# A minibinder for the LeuA allosteric domain

The target was the allosteric (dimerisation) domain-containing protein of 2-isopropylmalate synthase LeuA, from an Acidobacteriota bacterium.

Target sequence: MRVKLRLELDKEPAVLEVAGDGGASGGYLSLRENPAAIEQIEPARLYRPLRGLLVALNSAESVLASVACRTWAKEEPGAAEAAEFGSRVDVIFSAQRHNFERSSYESLAGGLRELLERESGADTLAAEVCVLRCTYRTSGRTGYALRLVLTGSGGTPEQAELRWGLGIAHLQQALLFLSRAVRQQQAQAN

Starting minibinder: MKQFLGLDSKGKLIILVLNDDGTDMKIYGEDDDPELYKKALKKFEELKKEHPELFKDPYPVYKVID

This is the structural model for those sequences.
Amino acid sequence: MRVKLRLELDKEPAVLEVAGDGGASGGYLSLRENPAAIEQIEPARLYRPLRGLLVALNSAESVLASVACRTWAKEEPGAAEAAEFGSRVDVIFSAQRHNFERSSYESLAGGLRELLERESGADTLAAEVCVLRCTYRTSGRTGYALRLVLTGSGGTPEQAELRWGLGIAHLQQALLFLSRAVRQQQAQAN
Amino acid sequence: MKQFLGLDSKGKLIILVLNDDGTDMKIYGEDDDPELYKKALKKFEELKKEHPELFKDPYPVYKVID
Repeated sequence: MRVKLRLELDKEPAVLEVAGDGGASGGYLSLRENPAAIEQIEPARLYRPLRGLLVALNSAESVLASVACRTWAKEEPGAAEAAEFGSRVDVIFSAQRHNFERSSYESLAGGLRELLERESGADTLAAEVCVLRCTYRTSGRTGYALRLVLTGSGGTPEQAELRWGLGIAHLQQALLFLSRAVRQQQAQAN
Repeated sequence: MKQFLGLDSKGKLIILVLNDDGTDMKIYGEDDDPELYKKALKKFEELKKEHPELFKDPYPVYKVID
């Protein structure tokens, strides 16, 4: 798929308030601590691919956690692939110390870009991988977050959503592979 | 450096190379480094034969020590 990597590190910190412990923040629900809270996330109830991604990201085997998500559908009049379906998932490390390490985020973002670029469907799938500065509400410290945008295009809204869902499955596979490798490296047995 | 064996979404072998503190990641396929790939493939086939339980997950991750 087409992948845009953004490092928004030279700007003022984003107005994103993220829980300091990798848990919930202001409307927050830590899916790692409370998996049942996924039922309170409307996009996860509506779209099985997004639900699958959020479950995987917040599993005990993952080094990551989700802190925000949304979806959208739109149409662009006059275009052959007029329909678009997209999602945004904001992701942090579950171990809080890594959330203040720029290099950990750049490394994760770079590895994710390389994996996603190996996937077919470049004309109908697009991803944006963005490292943002953000303020962690609990500690008041400025750290980082990873914003993942994935969009599918189609001639109809149904086709765009289907293509988006396939793209989300690829994103989940890439994140699980990277997460397992990072987790194994973090374990003292490595 | 540490090396991890994995499969892409098509089931093809890939090698993740991760430095000791996790700050640098690189992904290698067959065309990126054929010699590294050849060694990794041999190890992957040995692991499949000797430890089939490690391949029950959809996306196995294994450590390859140089």

All structures and binding effects described here were predicted by computation, not measured in a laboratory.

## The first two strands and nearby loops

Introduced into the starting binder, the first baseline, Leu18 to Phe and Tyr59 to Ser impaired predicted binding. Leu18, on the second strand, had rested against the target's Gln185, while the loop residue Tyr59 had met target Gln173, Leu176 and Arg180. The variant could not be placed reliably, and the two effects could not be separated.

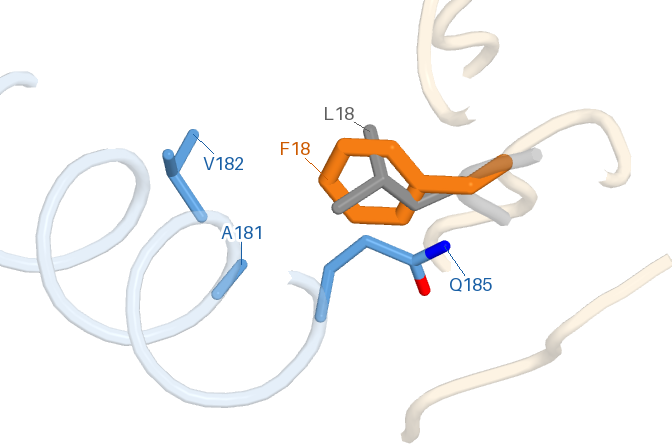
Leu18 to Phe near target Ala181, Val182 and Gln185; close-ups show old side chains in gray, new ones in orange and target residues in blue. These views use one predicted model apiece and draw its polar contacts as dashes; the description keeps to bonds found in a majority of the models.

The next design carried Leu18 to Gly alone; predicted binding was greatly diminished, with no dependable bound arrangement. Glycine removed the side chain that had met target Gln185 and probably loosened the strand as well.

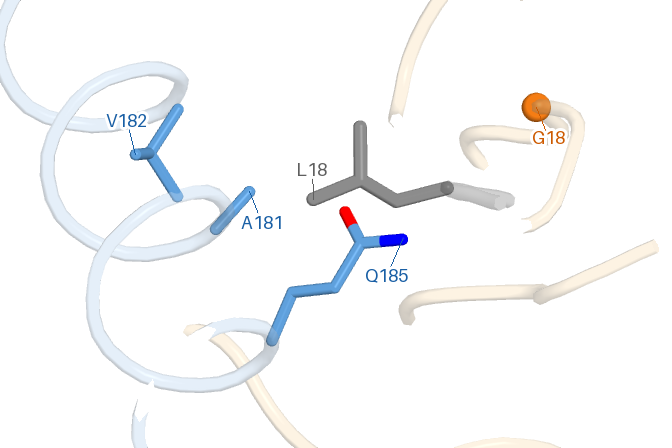
Leu18 to Gly beside target Ala181, Val182 and Gln185.

What Asp21 to Ser and Tyr59 to His produced was essentially unaltered predicted binding, so the baseline stayed. Loop position 21 only grazed target Gln185 either way. His59 kept none of the tyrosine's steady contacts, and binder Gly22 lost its backbone hydrogen bond to target Ser107, suggesting that these interactions were dispensable here.

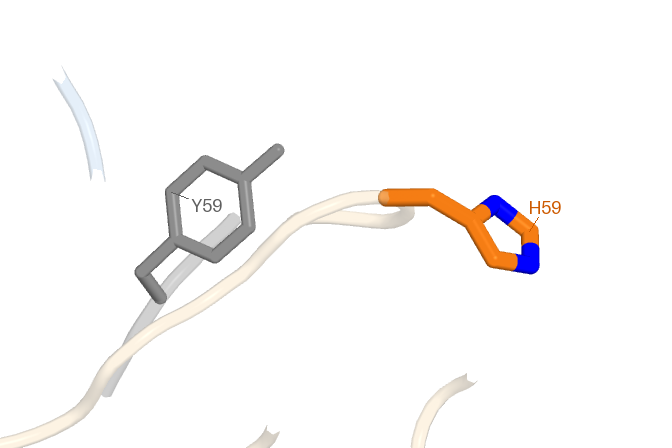
Tyr59 to His, with the old binder laid onto the new pose and no target residue close enough to draw.

Leu18 to Thr with Asp20 to Asn tended to leave predicted binding alone, and neither was kept. The smaller Thr18 hardly reached target Gln185, while Asn20 preserved a backbone hydrogen bond to it. New backbone bonds from binder Leu7 and Asp8 to target Gln173 may have offset contacts lost with target Ser107 and Leu108.

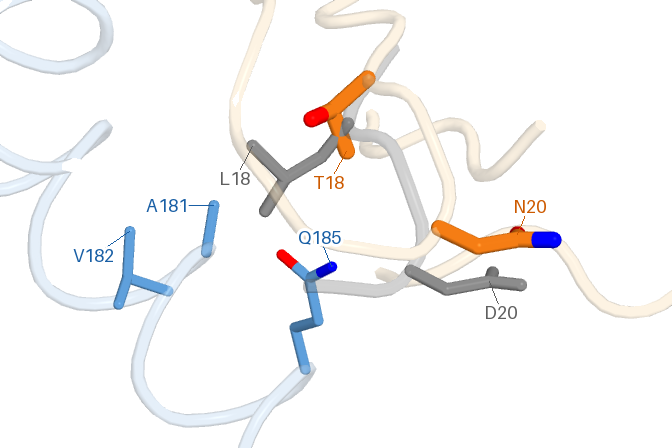
Leu18 to Thr and Asp20 to Asn, with target Ala181, Val182 and Gln185.

Swapped into the baseline, Leu16 to Arg severely impaired predicted binding and left the binder's position uncertain. From the second strand, the leucine had covered target Phe177 and Leu178. A long, charged side chain was presumably costly to bury against that nonpolar surface.

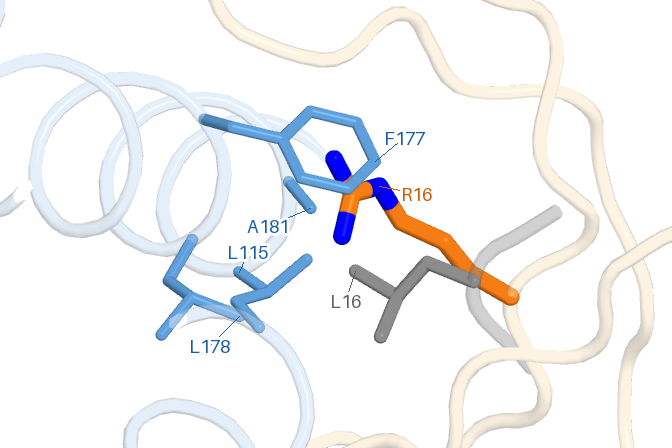
Leu16 to Arg, laid onto the earlier design's pose, with target Leu115, Phe177, Leu178 and Ala181.

With Gly6 to Ala, computed binding was diminished, and no convincing complex emerged. The glycine, on the first strand, had only brushed target Phe177, so even a methyl group may have crowded the ring.

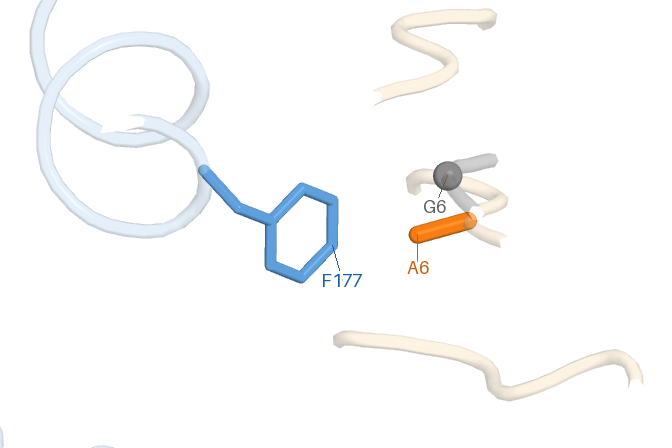
Gly6 to Ala beside target Phe177.

## The third strand and the edges of the site

What Ile27 to Val and Leu36 to Phe produced was tighter predicted binding, and this design became the baseline. On the third strand, Val27 retained the isoleucine's packing against target Glu114, Leu115 and Arg118 and both its backbone hydrogen bonds. Position 36, in a helix, had no lasting target contact before or after. Elsewhere, binder Leu7 gained a backbone bond to target Gln173, and binder Ile14 reached target Leu115. Neither replacement could be credited alone.

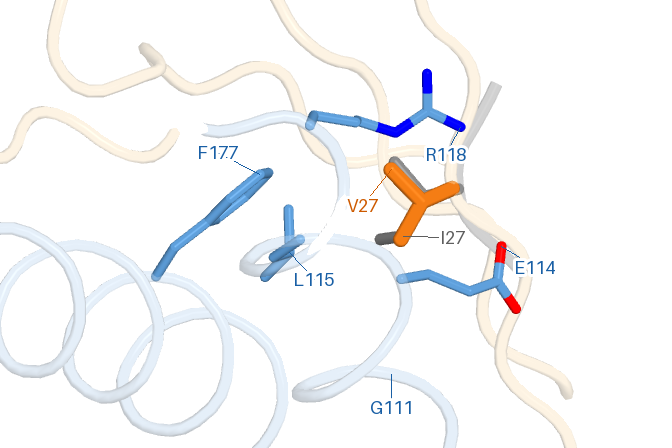
Ile27 to Val among target Gly111, Glu114, Leu115, Arg118 and Phe177.

Ser9 to Ala, in a loop, tended to worsen predicted binding. Alanine still lay against target His170 but lost both side-chain and backbone hydrogen bonds to target Glu119. The serine hydroxyl, a good partner for a carboxylate, probably anchored this loop.

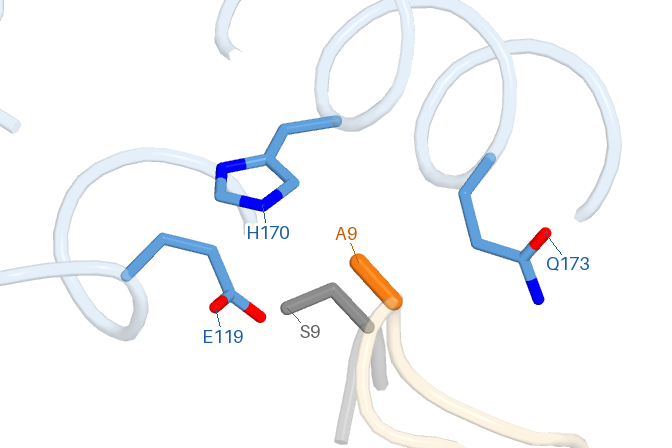
Ser9 to Ala near target Glu119, His170 and Gln173.

Placed in the baseline, Val61 to Tyr impaired modelled binding. The larger loop residue reached target Leu176 and kept Phe177 and Arg180, but gave up Ala181 and a backbone bond to Gln184. Binder Lys2 gained a hydrogen bond to target Gln188, yet binder Phe4, Ile14 and Leu18 each lost packing, suggesting that the ring disturbed the wider fit.

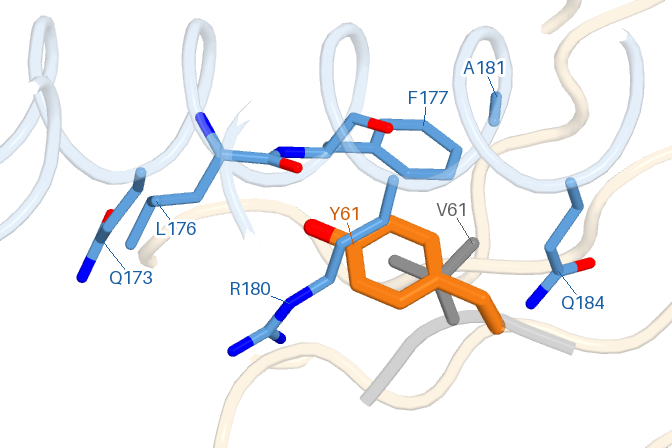
Val61 to Tyr with target Gln173, Leu176, Phe177, Arg180, Ala181 and Gln184.

Another design carried Leu18 to Ile; predicted binding was enhanced, and it became the baseline. Isoleucine kept the contact with target Gln185 but lost one with Val182, so the contacts did not explain the gain. Its branching close to the backbone may have steadied the strand, which could also explain why the smaller threonine had been tolerated.

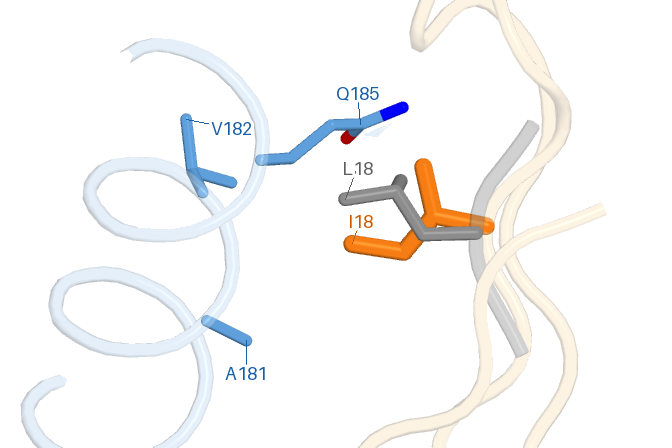
Leu18 to Ile beside target Ala181, Val182 and Gln185.

What Met25 to Leu produced was much weaker predicted binding, without a trustworthy placement. The flexible methionine had extended from the third strand to target Ser107 and Gly111. A branched side chain may have fitted poorly with the binder's other residues as they then stood.

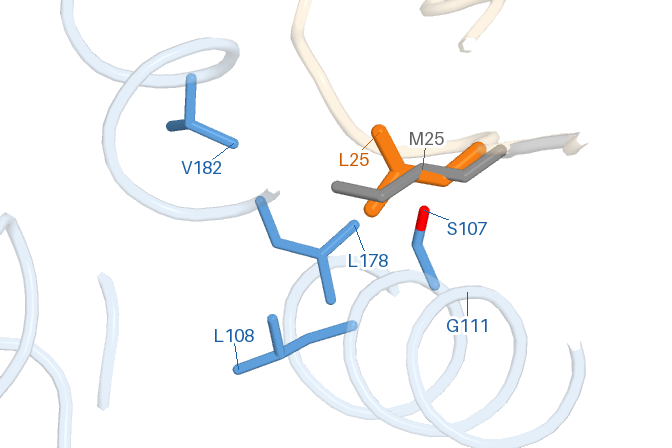
Met25 to Leu near target Ser107, Leu108, Gly111, Leu178 and Val182.

Lys10 to Glu with Val27 to Asn worsened predicted binding sharply and left the docking unresolved. Lys10, in a loop, had made no persistent target contact, whereas Val27 had lain against target Glu114, Leu115 and Arg118. A polar amide beside that leucine was a plausible cause, although the charge reversal could also have contributed.

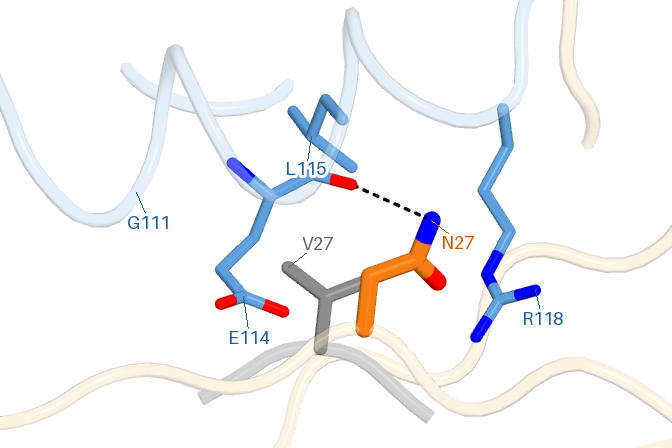
Val27 to Asn with target Gly111, Glu114, Leu115 and Arg118.

Swapped into a loop near the binder's C-terminus, Lys63 to Leu impaired predicted binding. Leucine still touched target Gln188 but lost the hydrogen bond to it, along with a backbone bond to Gln184. This polar edge apparently favored a hydrogen-bond donor.

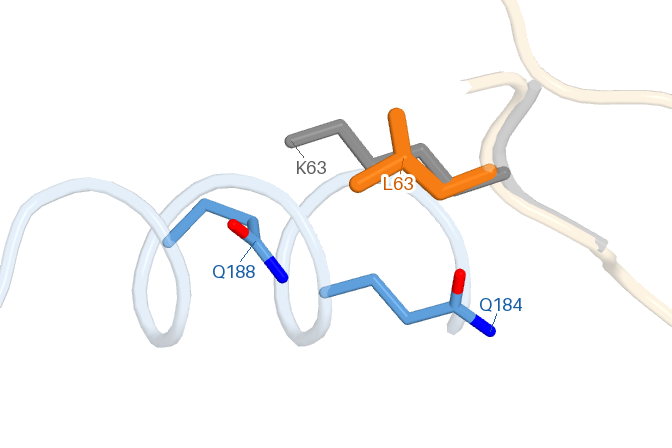
Lys63 to Leu beside target Gln184 and Gln188.

## The turn into the third strand and its neighbors

With Thr23 to Ser, computed binding was enhanced, and the replacement joined the baseline. Threonine, at the start of the third strand, had packed against target Ser103, whereas serine only skimmed Ser103 and Ser107. No new contact accounted for the gain, though removing a methyl group may have eased the fit.

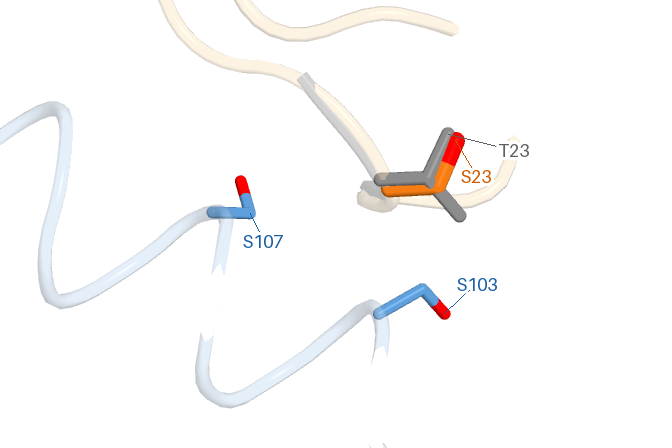
Thr23 to Ser near target Ser103 and Ser107.

What Gly22 to Leu and Met25 to Leu produced together was tighter predicted binding, and both entered the baseline. Leu22 kept the loop's backbone bond to target Ser107 and added packing against Phe93, Ser104 and Val182. Leu25 stayed against target Ser107 and exchanged Gly111 for Leu178. Binder Ser9, Ile18 and Ser23 gained backbone bonds to the target, while Val27 lost one. Since Leu25 alone had been harmful, its fit seemed to depend on Leu22, the recently acquired Ser23, or both.

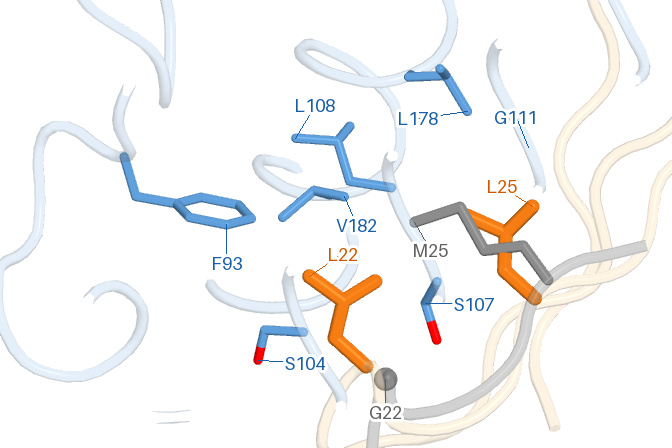
Gly22 to Leu and Met25 to Leu among target Phe93, Ser104, Ser107, Leu108, Gly111, Leu178 and Val182.

Ser9 to Asn with Val27 to Ala worsened predicted binding greatly. Asn9 hydrogen-bonded to target Glu119 and His170 but lost the backbone bond to Glu119. Ala27 gained backbone bonds to target Glu114 and Arg118 and still touched Leu115, but no longer packed against Gly111 or Glu114. Binder Ile18 and Leu22 also lost contacts. The new hydrogen bonds apparently failed to offset the looser fit, though neither replacement was isolated.

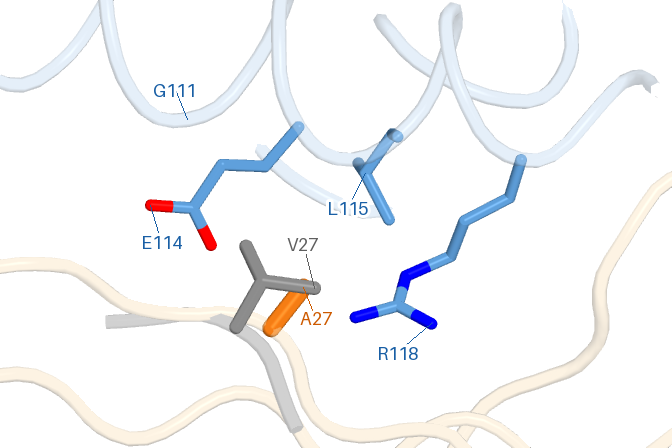
Val27 to Ala with target Gly111, Glu114, Leu115 and Arg118.

Swapped into the baseline, Leu22 to Asp severely impaired predicted binding, and no reliable complex formed in the model. A carboxylate was probably ill suited to the nonpolar patch at target Phe93 and Val182 that leucine had covered.

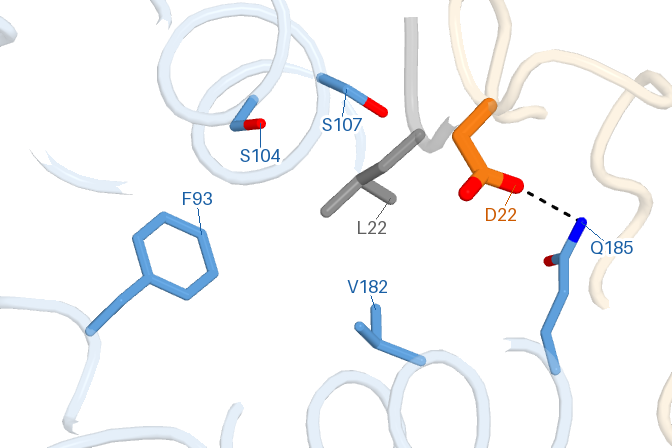
Leu22 to Asp near target Phe93, Ser104, Ser107, Val182 and Gln185.

With Leu22 to His, predicted binding was also greatly diminished and the placement uncertain. Because glycine had been tolerated, lost packing alone seemed an insufficient explanation. A rigid, polar ring near target Phe93 and Val182 probably carried its own cost.

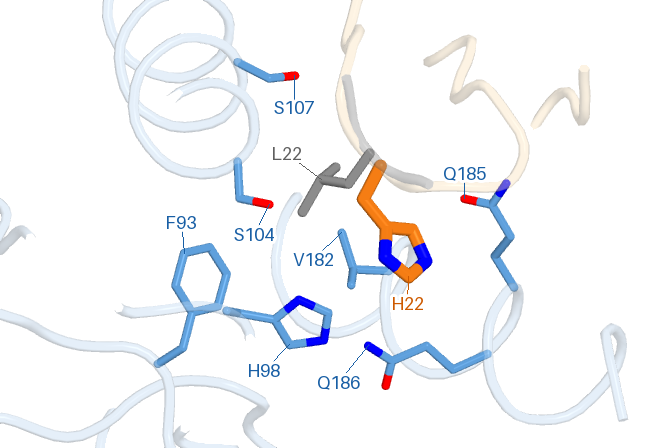
Leu22 to His with target Phe93, His98, Ser104, Ser107, Val182, Gln185 and Gln186.

## What the target wants from a binder

The best design combined Ile18, Leu22, Ser23, Leu25, Val27 and Phe36. It had a confidently modelled interface and was predicted to bind far better than the starting binder.

Final sequence: MKQFLGLDSKGKLIILVINDDLSDLKVYGEDDDPEFYKKALKKFEELKKEHPELFKDPYPVYKVID

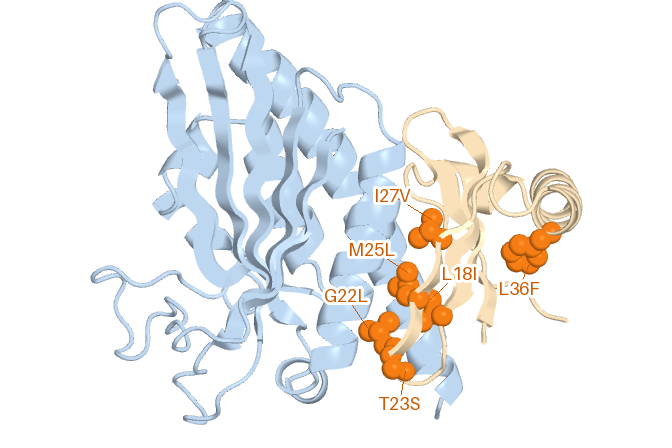
The final complex, with the target pale blue, the binder pale orange and side chains that differ from the start shown as orange spheres.

The predictions favored nonpolar side chains of moderate size against the target's helices. Binder Leu16 covered target Phe177 and Leu178, Leu22 met Phe93 and Val182, and Val27 met Leu115. Isoleucine suited binder position 18 and valine position 61, while Leu25 worked only in the design that also had Leu22 and Ser23. Small residues were preferred at binder positions 6 and 23.

At the edges, the predictions favored hydrogen bonds from binder Ser9 to target Glu119 and from binder Lys63 to target Gln188. Backbone bonds to target Ser107, Gln173 and Gln185 completed the interface, together with untested salt bridges from binder Asp32 and Asp57 to target Arg118 and Arg180. The models argued against charged or polar side chains at binder positions 16 and 22, added bulk at 6 and 61, glycine at 18, and nonpolar replacements at 9 and 63.